# Mutating a nanobody against UPF0145 protein CCO02nite_06850

The target was UPF0145 protein CCO02nite_06850 from Cellulomonas composti.

Target sequence: MDDVAFLVSTMNDAPGYRVDAILGEVTGLTVRTRHIGVQFGAGLKSIVGGELRGLTQQLQESRDEAMQRLVQQAQLRGANAVLAMRFDGNDLGNGYQEVVAYGTAVVISQV

Starting nanobody, numbered sequentially along the chain: DVQLQASGGGSVQAGGSLRLSCVASQNVFGNGTGGWYRQVPGSQRERVALIAQDRINYAGSVEGRFTISRDNAKNSIYLQMNNLKPEDSAVYYCRAIFGRDYWGQGTQVTVSS

Modelled complex:
Amino acid sequence: MDDVAFLVSTMNDAPGYRVDAILGEVTGLTVRTRHIGVQFGAGLKSIVGGELRGLTQQLQESRDEAMQRLVQQAQLRGANAVLAMRFDGNDLGNGYQEVVAYGTAVVISQV
Amino acid sequence: DVQLQASGGGSVQAGGSLRLSCVASQNVFGNGTGGWYRQVPGSQRERVALIAQDRINYAGSVEGRFTISRDNAKNSIYLQMNNLKPEDSAVYYCRAIFGRDYWGQGTQVTVSS
């Protein structure tokens, strides 16, 4: 039995697999506020190693949410993989930002 | 765990027809992908047909001759195979993708000249 775990990759192919069907493009996006003071409570936390830890965490959470939504859309189409996955980020103004994950939902088989 | 049971194989003369059935123990075809694959010994298993939501995909070698269909009330997919040719002889496997990847044990189709 060929048990294929769900695959997300930034490659246009999947070595060790073949693409049996293309099920279309899928996206997952989030929109979040960028107001550091509001987002992280009163005052800015100390910078560690030149990193704004609260902002880094917010951005990572946004990427994780966008990815989760991408995978859900692909699974709703009956896919077992997403190829050519990319993130994109946009400043929407007024302290909001968009993080989008997108890619091609496919059915793959092990070779 | 989901079990798939394929049936309907057999021997038929070239130009004949067969209908394959695949019954799942759970509803995996209604919200997932169902498919038929075939394998000749010594070769890789190849896609024959897939049905996912409102999309149907056929291998070029069977398009126009084979029809995949789904009956969600019976947790089943079917493959109607018309105008069969000797090169269609293979073990046919059904597949379901619904969170995970499931395979049936296959049914033999033999087409004689």
């Amino acid at each position: 039995m060929d048990d294929v775990a769900f695959l997300v990759s930034t490659m246009n192919d999947a070595p060790g697999y073949r693409v049996d069907a293309i099920l279309g493009e899928v996206t997952g996006l989030t929109v979040r506020t960028r107001h550091i003071g509001v987002q992280f409570g009163a005052g800015l936390k100390s910078i560690v190693g030149g990193e704004l830890r609260g902002l880094t965490q917010q951005l990572q959470e946004s990427r994780d949410e966008a990815m989760q939504r991408l995978v859900q859309q692909a699974q709703l189409r009956g896919a077992n993989a997403v190829l050519a996955m990319r993130f994109d980020g946009n400043d929407l103004g007024n302290g909001y930002q968009e993080v989008v994950a997108y890619g091609t939902a496919v059915v793959i088989s092990q070779v | 765990d989901v079990q798939l049971q394929a049936s309907g194989g057999g021997s038929v003369q070239a130009g004949g027809s067969l209908r394959l059935s695949c019954v799942a123990s759970q509803n995996v075809f209604g919200n997932g992908t169902g498919g038929w694959y075939r394998q000749v010994p010594g070769s890789q298993r190849e896609r024959v047909a897939l049905i996912a939501q409102d999309r149907i995909n056929y291998a070029g070698s069977v398009e126009g001759r084979f029809t995949i269909s789904r009956d969600n009330a019976k947790n089943s997919i079917y493959l109607q195979m018309n105008n069969l040719k000797p090169e269609d002889s293979a073990v046919y496997y059904c597949r379901a993708i619904f969170g995970r990847d499931y395979w049936g044990q296959g049914t033999q189709v033999t087409v004689s000249s």

All structures and binding effects described here were computed, not measured.

## Step 1: isoleucine 97 to valine

The isoleucine 97 to valine mutation greatly reduced predicted affinity. In the starting design, the first baseline, this CDR3 residue packed against the target's Asn80 and Val107. The variant could not be placed on the target with confidence. Valine is only one carbon shorter, which suggests that the contact needed isoleucine's full reach. Ile97 stayed.

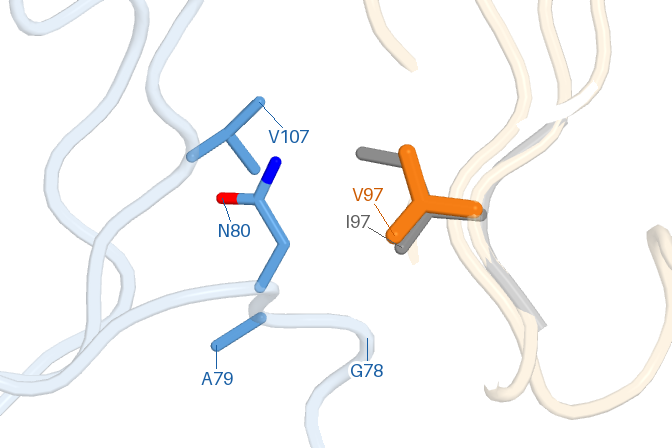
Isoleucine 97 to valine, overlaid on the baseline pose near target Asn80 and Val107, with the old side chain gray, the new one orange and target residues blue. Throughout, dashed lines are the polar contacts of just the one model drawn; some don't hold up in repeat predictions, and the text doesn't count them.

## Step 2: arginine 55 to lysine

According to the prediction, changing arginine 55 to lysine made the binder worse at holding the target. Arg55, in CDR2, packed on the target's Leu23 and hydrogen-bonded to its backbone, despite lying near the like-charged target Arg77. Lysine gave no dependable pose. It keeps the positive charge, so arginine's length or broad hydrogen-bonding tip may have been what mattered. The baseline was unchanged.

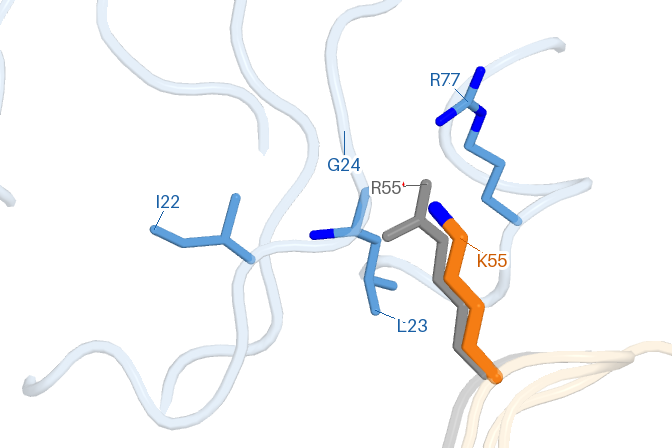
Arginine 55 to lysine, overlaid on the baseline pose near target Leu23 and Arg77.

## Step 3: threonine 33 to tyrosine

The binder was altered by mutating threonine 33 to tyrosine, and its modelled grip loosened sharply. Thr33, in CDR1, sat against Gly78 in a target loop and hydrogen-bonded to its backbone. The variant's position was uncertain. Tyrosine also has a hydroxyl, but carries it beyond a large ring, probably too far out for such a close approach. Threonine was retained.

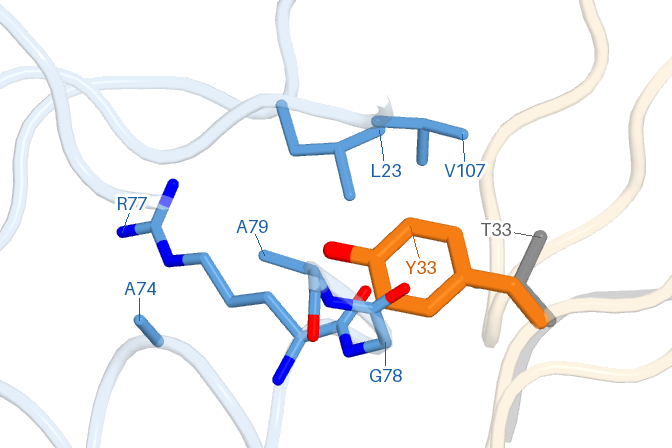
Threonine 33 to tyrosine, overlaid on the baseline pose near target Gly78 and Val107.

## Step 4: leucine 50 to isoleucine

The leucine 50 to isoleucine substitution cut computed affinity substantially. Leu50, in CDR2, packed against Asp20 and Val107 on the target's strands, whereas isoleucine produced no reliable complex. These residues are equal in size but branch at different carbons, so the site seemed sensitive to shape. The mutation was dropped.

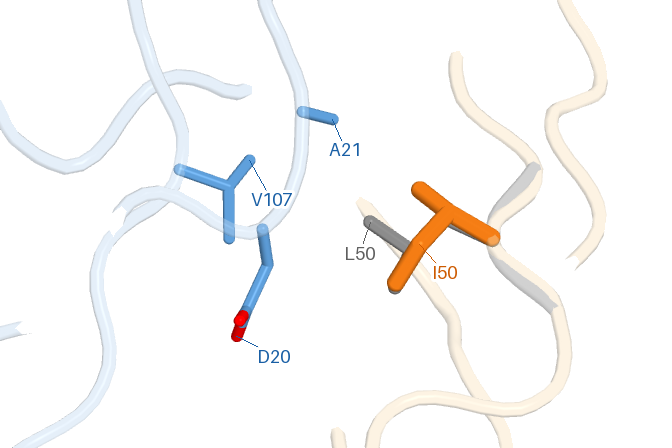
Leucine 50 to isoleucine, overlaid on the baseline pose near target Asp20 and Val107.

## Step 5: glycine 99 to leucine

In the prediction, mutating glycine 99 to leucine made the binder much better at holding the target. Gly99, in CDR3, had no consistent contact, and leucine only brushed Gln75 and Leu76 on a target helix.

More changed elsewhere. The binder gained packing from Thr33 onto target Val107, from Ile97 onto Gly78, and from Phe98 onto Leu76. It lost the hydrogen bond from Gln53 to the target's Leu76 backbone, along with the packing of Arg55 on Leu23 and Trp103 on Asp2. Leucine may have favored a CDR3 shape that seated its hydrophobic neighbors better. This variant became the baseline.

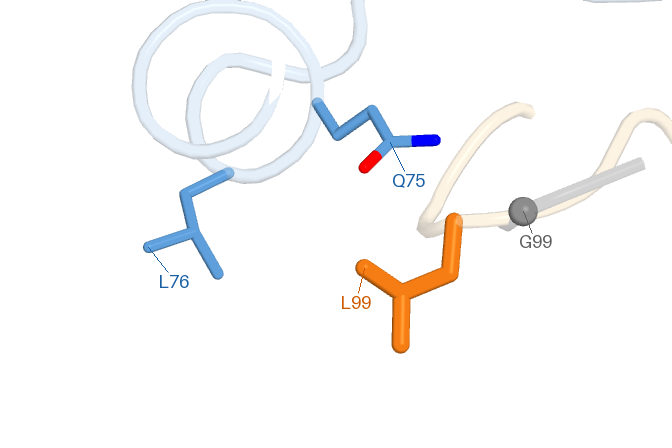
Glycine 99 to leucine, with target Gln75 and Leu76.

## Step 6: asparagine 57 to serine

Asparagine 57 was changed to serine, and the binder's predicted grip became far weaker. Asn57, in CDR2, had only grazed the target's Asp20, yet with the shorter serine no convincing arrangement emerged. So light a contact did not explain the loss. Asparagine stayed.

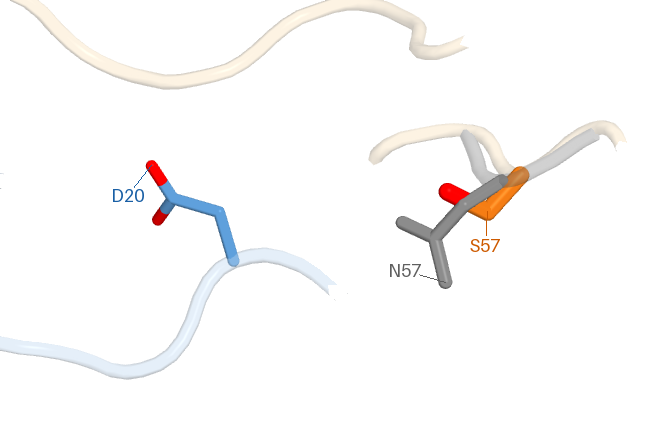
Asparagine 57 to serine, overlaid on the baseline pose near target Asp20.

## Step 7: glutamine 53 to glycine

The glutamine 53 to glycine mutation strongly reduced modelled affinity. By now Gln53 rested only lightly against the target's Leu76 and Arg77, and the glycine variant had no well-defined binding position. Glycine frees the backbone as well as removing the side chain, so CDR2 may have become too flexible. The baseline stood.

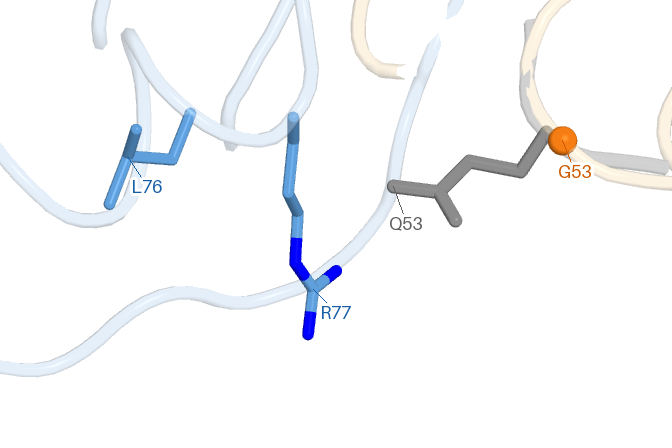
Glutamine 53 to glycine, overlaid on the baseline pose near target Leu76 and Arg77.

## Step 8: aspartate 101 to phenylalanine

By the computation, changing aspartate 101 to phenylalanine left the binder far worse at holding the target. Asp101, in CDR3, made glancing contact with the target's Asp3, Val4 and Asn80. Phenylalanine removed a negative charge near Asp3, which might seem helpful, but yielded no trustworthy pose. A short polar side chain may have suited this space better than a ring. Aspartate was kept.

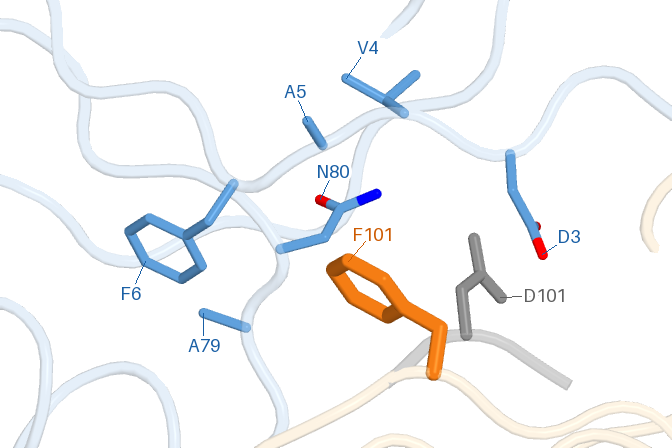
Aspartate 101 to phenylalanine, with target Asp3, Val4, Phe6 and Asn80.

## Step 9: leucine 99 to valine

Mutating leucine 99 to valine greatly loosened the binder's predicted grip. Leucine had just reached the target's Gln75 and Leu76, while the valine variant could not be positioned reliably. Valine is shorter and branches next to the backbone. Together with step 5, this suggested that leucine's reach or backbone preferences mattered, beyond simply replacing glycine with something hydrophobic. Leu99 remained.

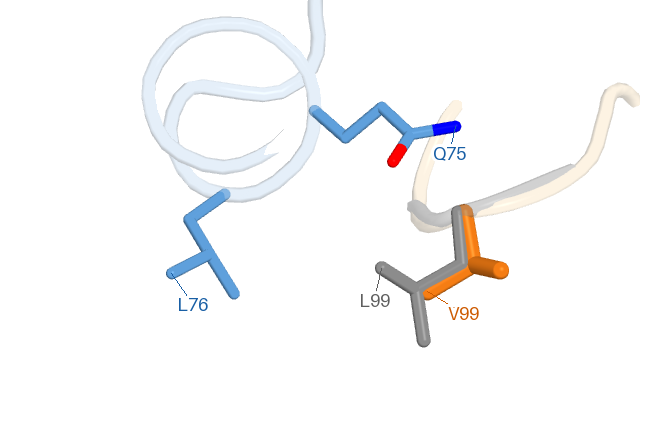
Leucine 99 to valine, overlaid on the baseline pose near target Gln75 and Leu76.

## Step 10: glycine 32 to arginine

The glycine 32 to arginine substitution lowered predicted affinity by a large margin. Gly32, in CDR1, lightly touched the target's Gly78, and arginine left the complex poorly defined. There may have been little room for a side chain where the two backbones met. The mutation was not kept.

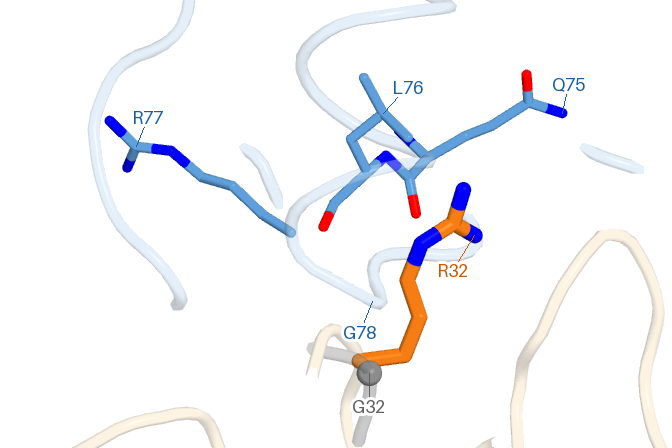
Glycine 32 to arginine, overlaid on the baseline pose near target Arg77 and Gly78.

## Step 11: glycine 32 to asparagine

According to the model, changing glycine 32 to asparagine made the binder much worse at holding the target. Again, a faint contact with target Gly78 gave way to an uncertain pose. Asparagine is neutral and fairly small, so charge could not explain both results. Tight space, or a backbone bend that favors glycine, would fit both. Gly32 stayed.

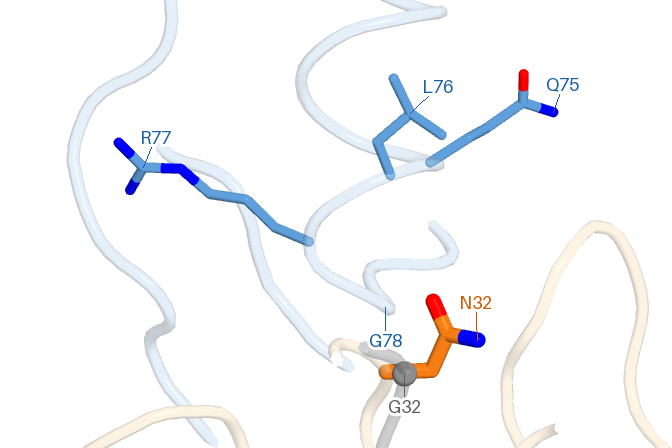
Glycine 32 to asparagine, overlaid on the baseline pose near target Leu76, Arg77 and Gly78.

## Step 12: leucine 50 to tryptophan

The binder was altered by mutating leucine 50 to tryptophan, which severely weakened its computed grip. Leucine still packed on the target's Asp20 and Val107, but tryptophan gave no credible complex. With both an isomer and a much larger residue disfavored, this site appeared to need a close match of shape. Leucine was retained.

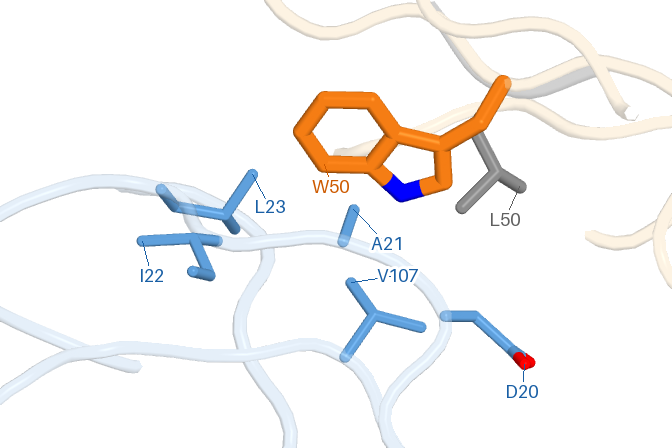
Leucine 50 to tryptophan, overlaid on the baseline pose near target Asp20, Leu23 and Val107.

## Step 13: asparagine 31 to tyrosine

The asparagine 31 to tyrosine mutation sharply reduced expected affinity. Asn31, in CDR1, skimmed the target's Leu76, Arg77 and Gly78, where the helix gives way to a loop. The variant found no clear placement. The light contacts offered little explanation, although the ring may have crowded this approach. The baseline was unchanged.

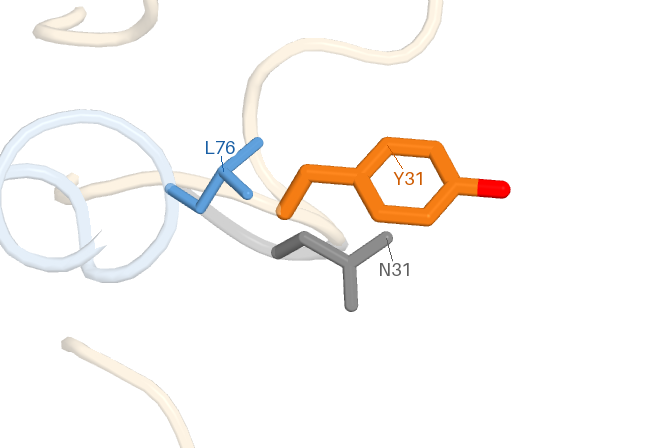
Asparagine 31 to tyrosine, overlaid on the baseline pose near target Leu76.

## Step 14: aspartate 101 to glutamate

Changing aspartate 101 to glutamate was predicted to make the binder far worse at holding the target. Aspartate lay at the edge of contact with target Asp3, Val4 and Asn80, and glutamate gave no dependable pose. It preserves the charge and adds one carbon. Since phenylalanine is also larger, aspartate's compactness was a plausible common explanation. Asp101 stayed.

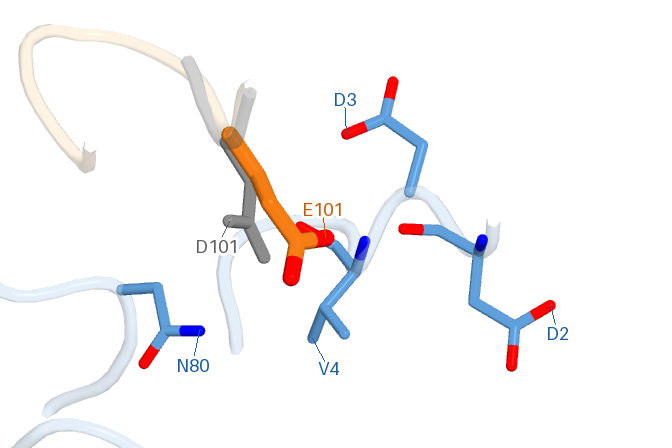
Aspartate 101 to glutamate, overlaid on the baseline pose near target Asp3, Val4 and Asn80.

## Step 15: arginine 95 to lysine

Arginine 95 was mutated to lysine, and the modelled grip loosened greatly. Arg95, in CDR3, formed a salt bridge with the target's Asp20 and hydrogen-bonded to Ser109 and the backbone of Ile108. The lysine variant could not be confidently placed. Arginine's flat guanidinium group can engage several partners at once, a network that lysine's single amine probably could not span. Arginine was kept.

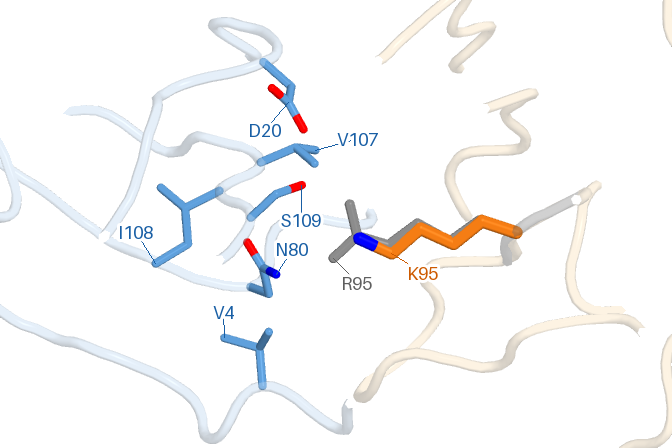
Arginine 95 to lysine, overlaid on the baseline pose near target Asp20, Ile108 and Ser109.

## Step 16: arginine 55 to alanine

The arginine 55 to alanine substitution caused a large fall in predicted affinity. In this baseline, Arg55 only brushed the target's Ile22, Leu23 and Gly24, yet alanine left the binding position unresolved. As with lysine, the loss may reflect arginine's ability to reach this strand's backbone, though the faint contacts were weak evidence. Arg55 remained.

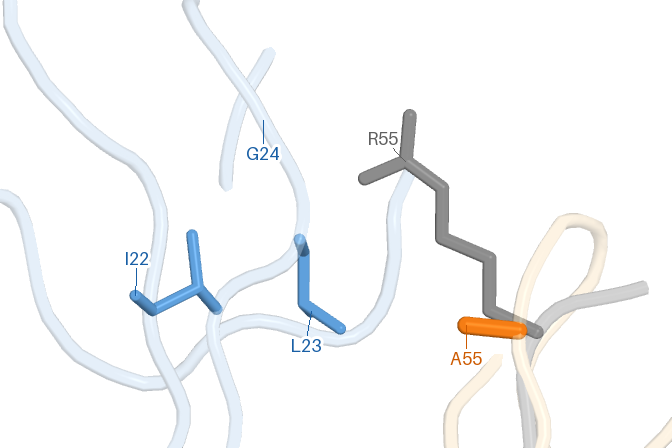
Arginine 55 to alanine, overlaid on the baseline pose near target Ile22, Leu23 and Gly24.

## Step 17: arginine 100 to glycine

According to the prediction, mutating arginine 100 to glycine made the binder better at holding the target. Arg100, in CDR3, had formed a salt bridge with target Asp3, while glycine made no lasting contact. However, the binder's Ile97 now packed on target Ala79, and its Leu99 packed on Gln75. Glycine may have let the loop settle closer, outweighing a salt bridge to a possibly mobile chain end. The variant became the baseline.

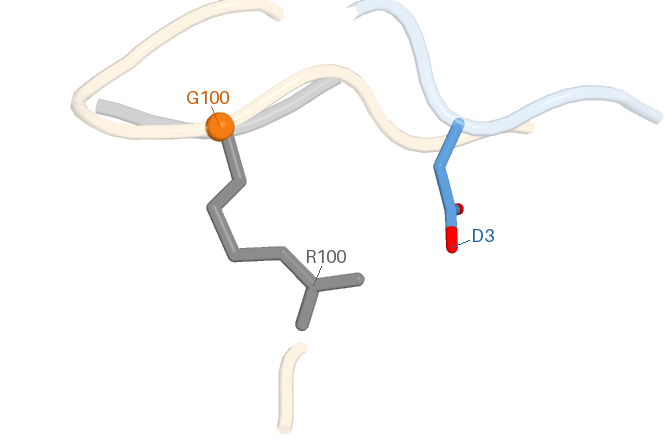
Arginine 100 to glycine, with target Asp3.

## The resulting design

The best design carried two mutations, glycine 99 to leucine and arginine 100 to glycine. It was predicted to bind far better than the starting nanobody, with moderate confidence in the modelled interface.

Final sequence: DVQLQASGGGSVQAGGSLRLSCVASQNVFGNGTGGWYRQVPGSQRERVALIAQDRINYAGSVEGRFTISRDNAKNSIYLQMNNLKPEDSAVYYCRAIFLGDYWGQGTQVTVSS

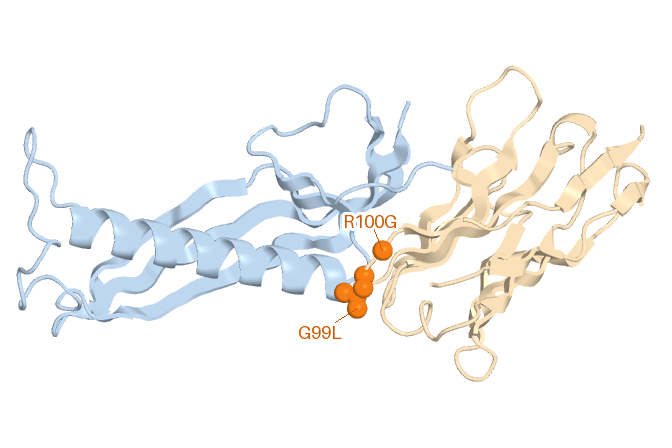
The final complex, with the target pale blue, the binder pale orange and the mutated side chains as orange spheres.

## What this target wants from a binder

The predictions favored a polar network around the target's Asp20. In the final model, the binder's Arg95 formed a salt bridge with it while also hydrogen-bonding to target Ile108 and Ser109. Binder Leu50 packed on Asp20, and the framework residues Tyr37 and Arg47, neither of which was varied, hydrogen-bonded to it. Nearby, binder Arg55 bonded to the target's Ile22 backbone.

They also favored hydrophobic CDR3 packing along the target's helix and adjoining loop. Binder Ile97 covered target Gly78, Ala79, Asn80 and Val107, while Phe98 lay on Leu76 and Leu99 on Gln75. Glycine was preferred to arginine at binder position 100, even at the cost of a salt bridge. Compact residues were preferred at the other close approaches: the binder's Asn31, Gly32 and Thr33 near target Gly78, and its Asp101, which ended up hydrogen-bonded to target Asn80.

The predictions argued against adding bulk at binder positions 31, 32, 33, 50 and 101, and against trimming Gln53, Arg55 or Asn57, however light their contacts looked. Even conservative swaps were disfavored: lysine at 55 or 95, isoleucine at 50, valine at 97 or 99, and glutamate at 101. At these positions, matching charge or hydrophobicity appeared insufficient without the length and shape to fit.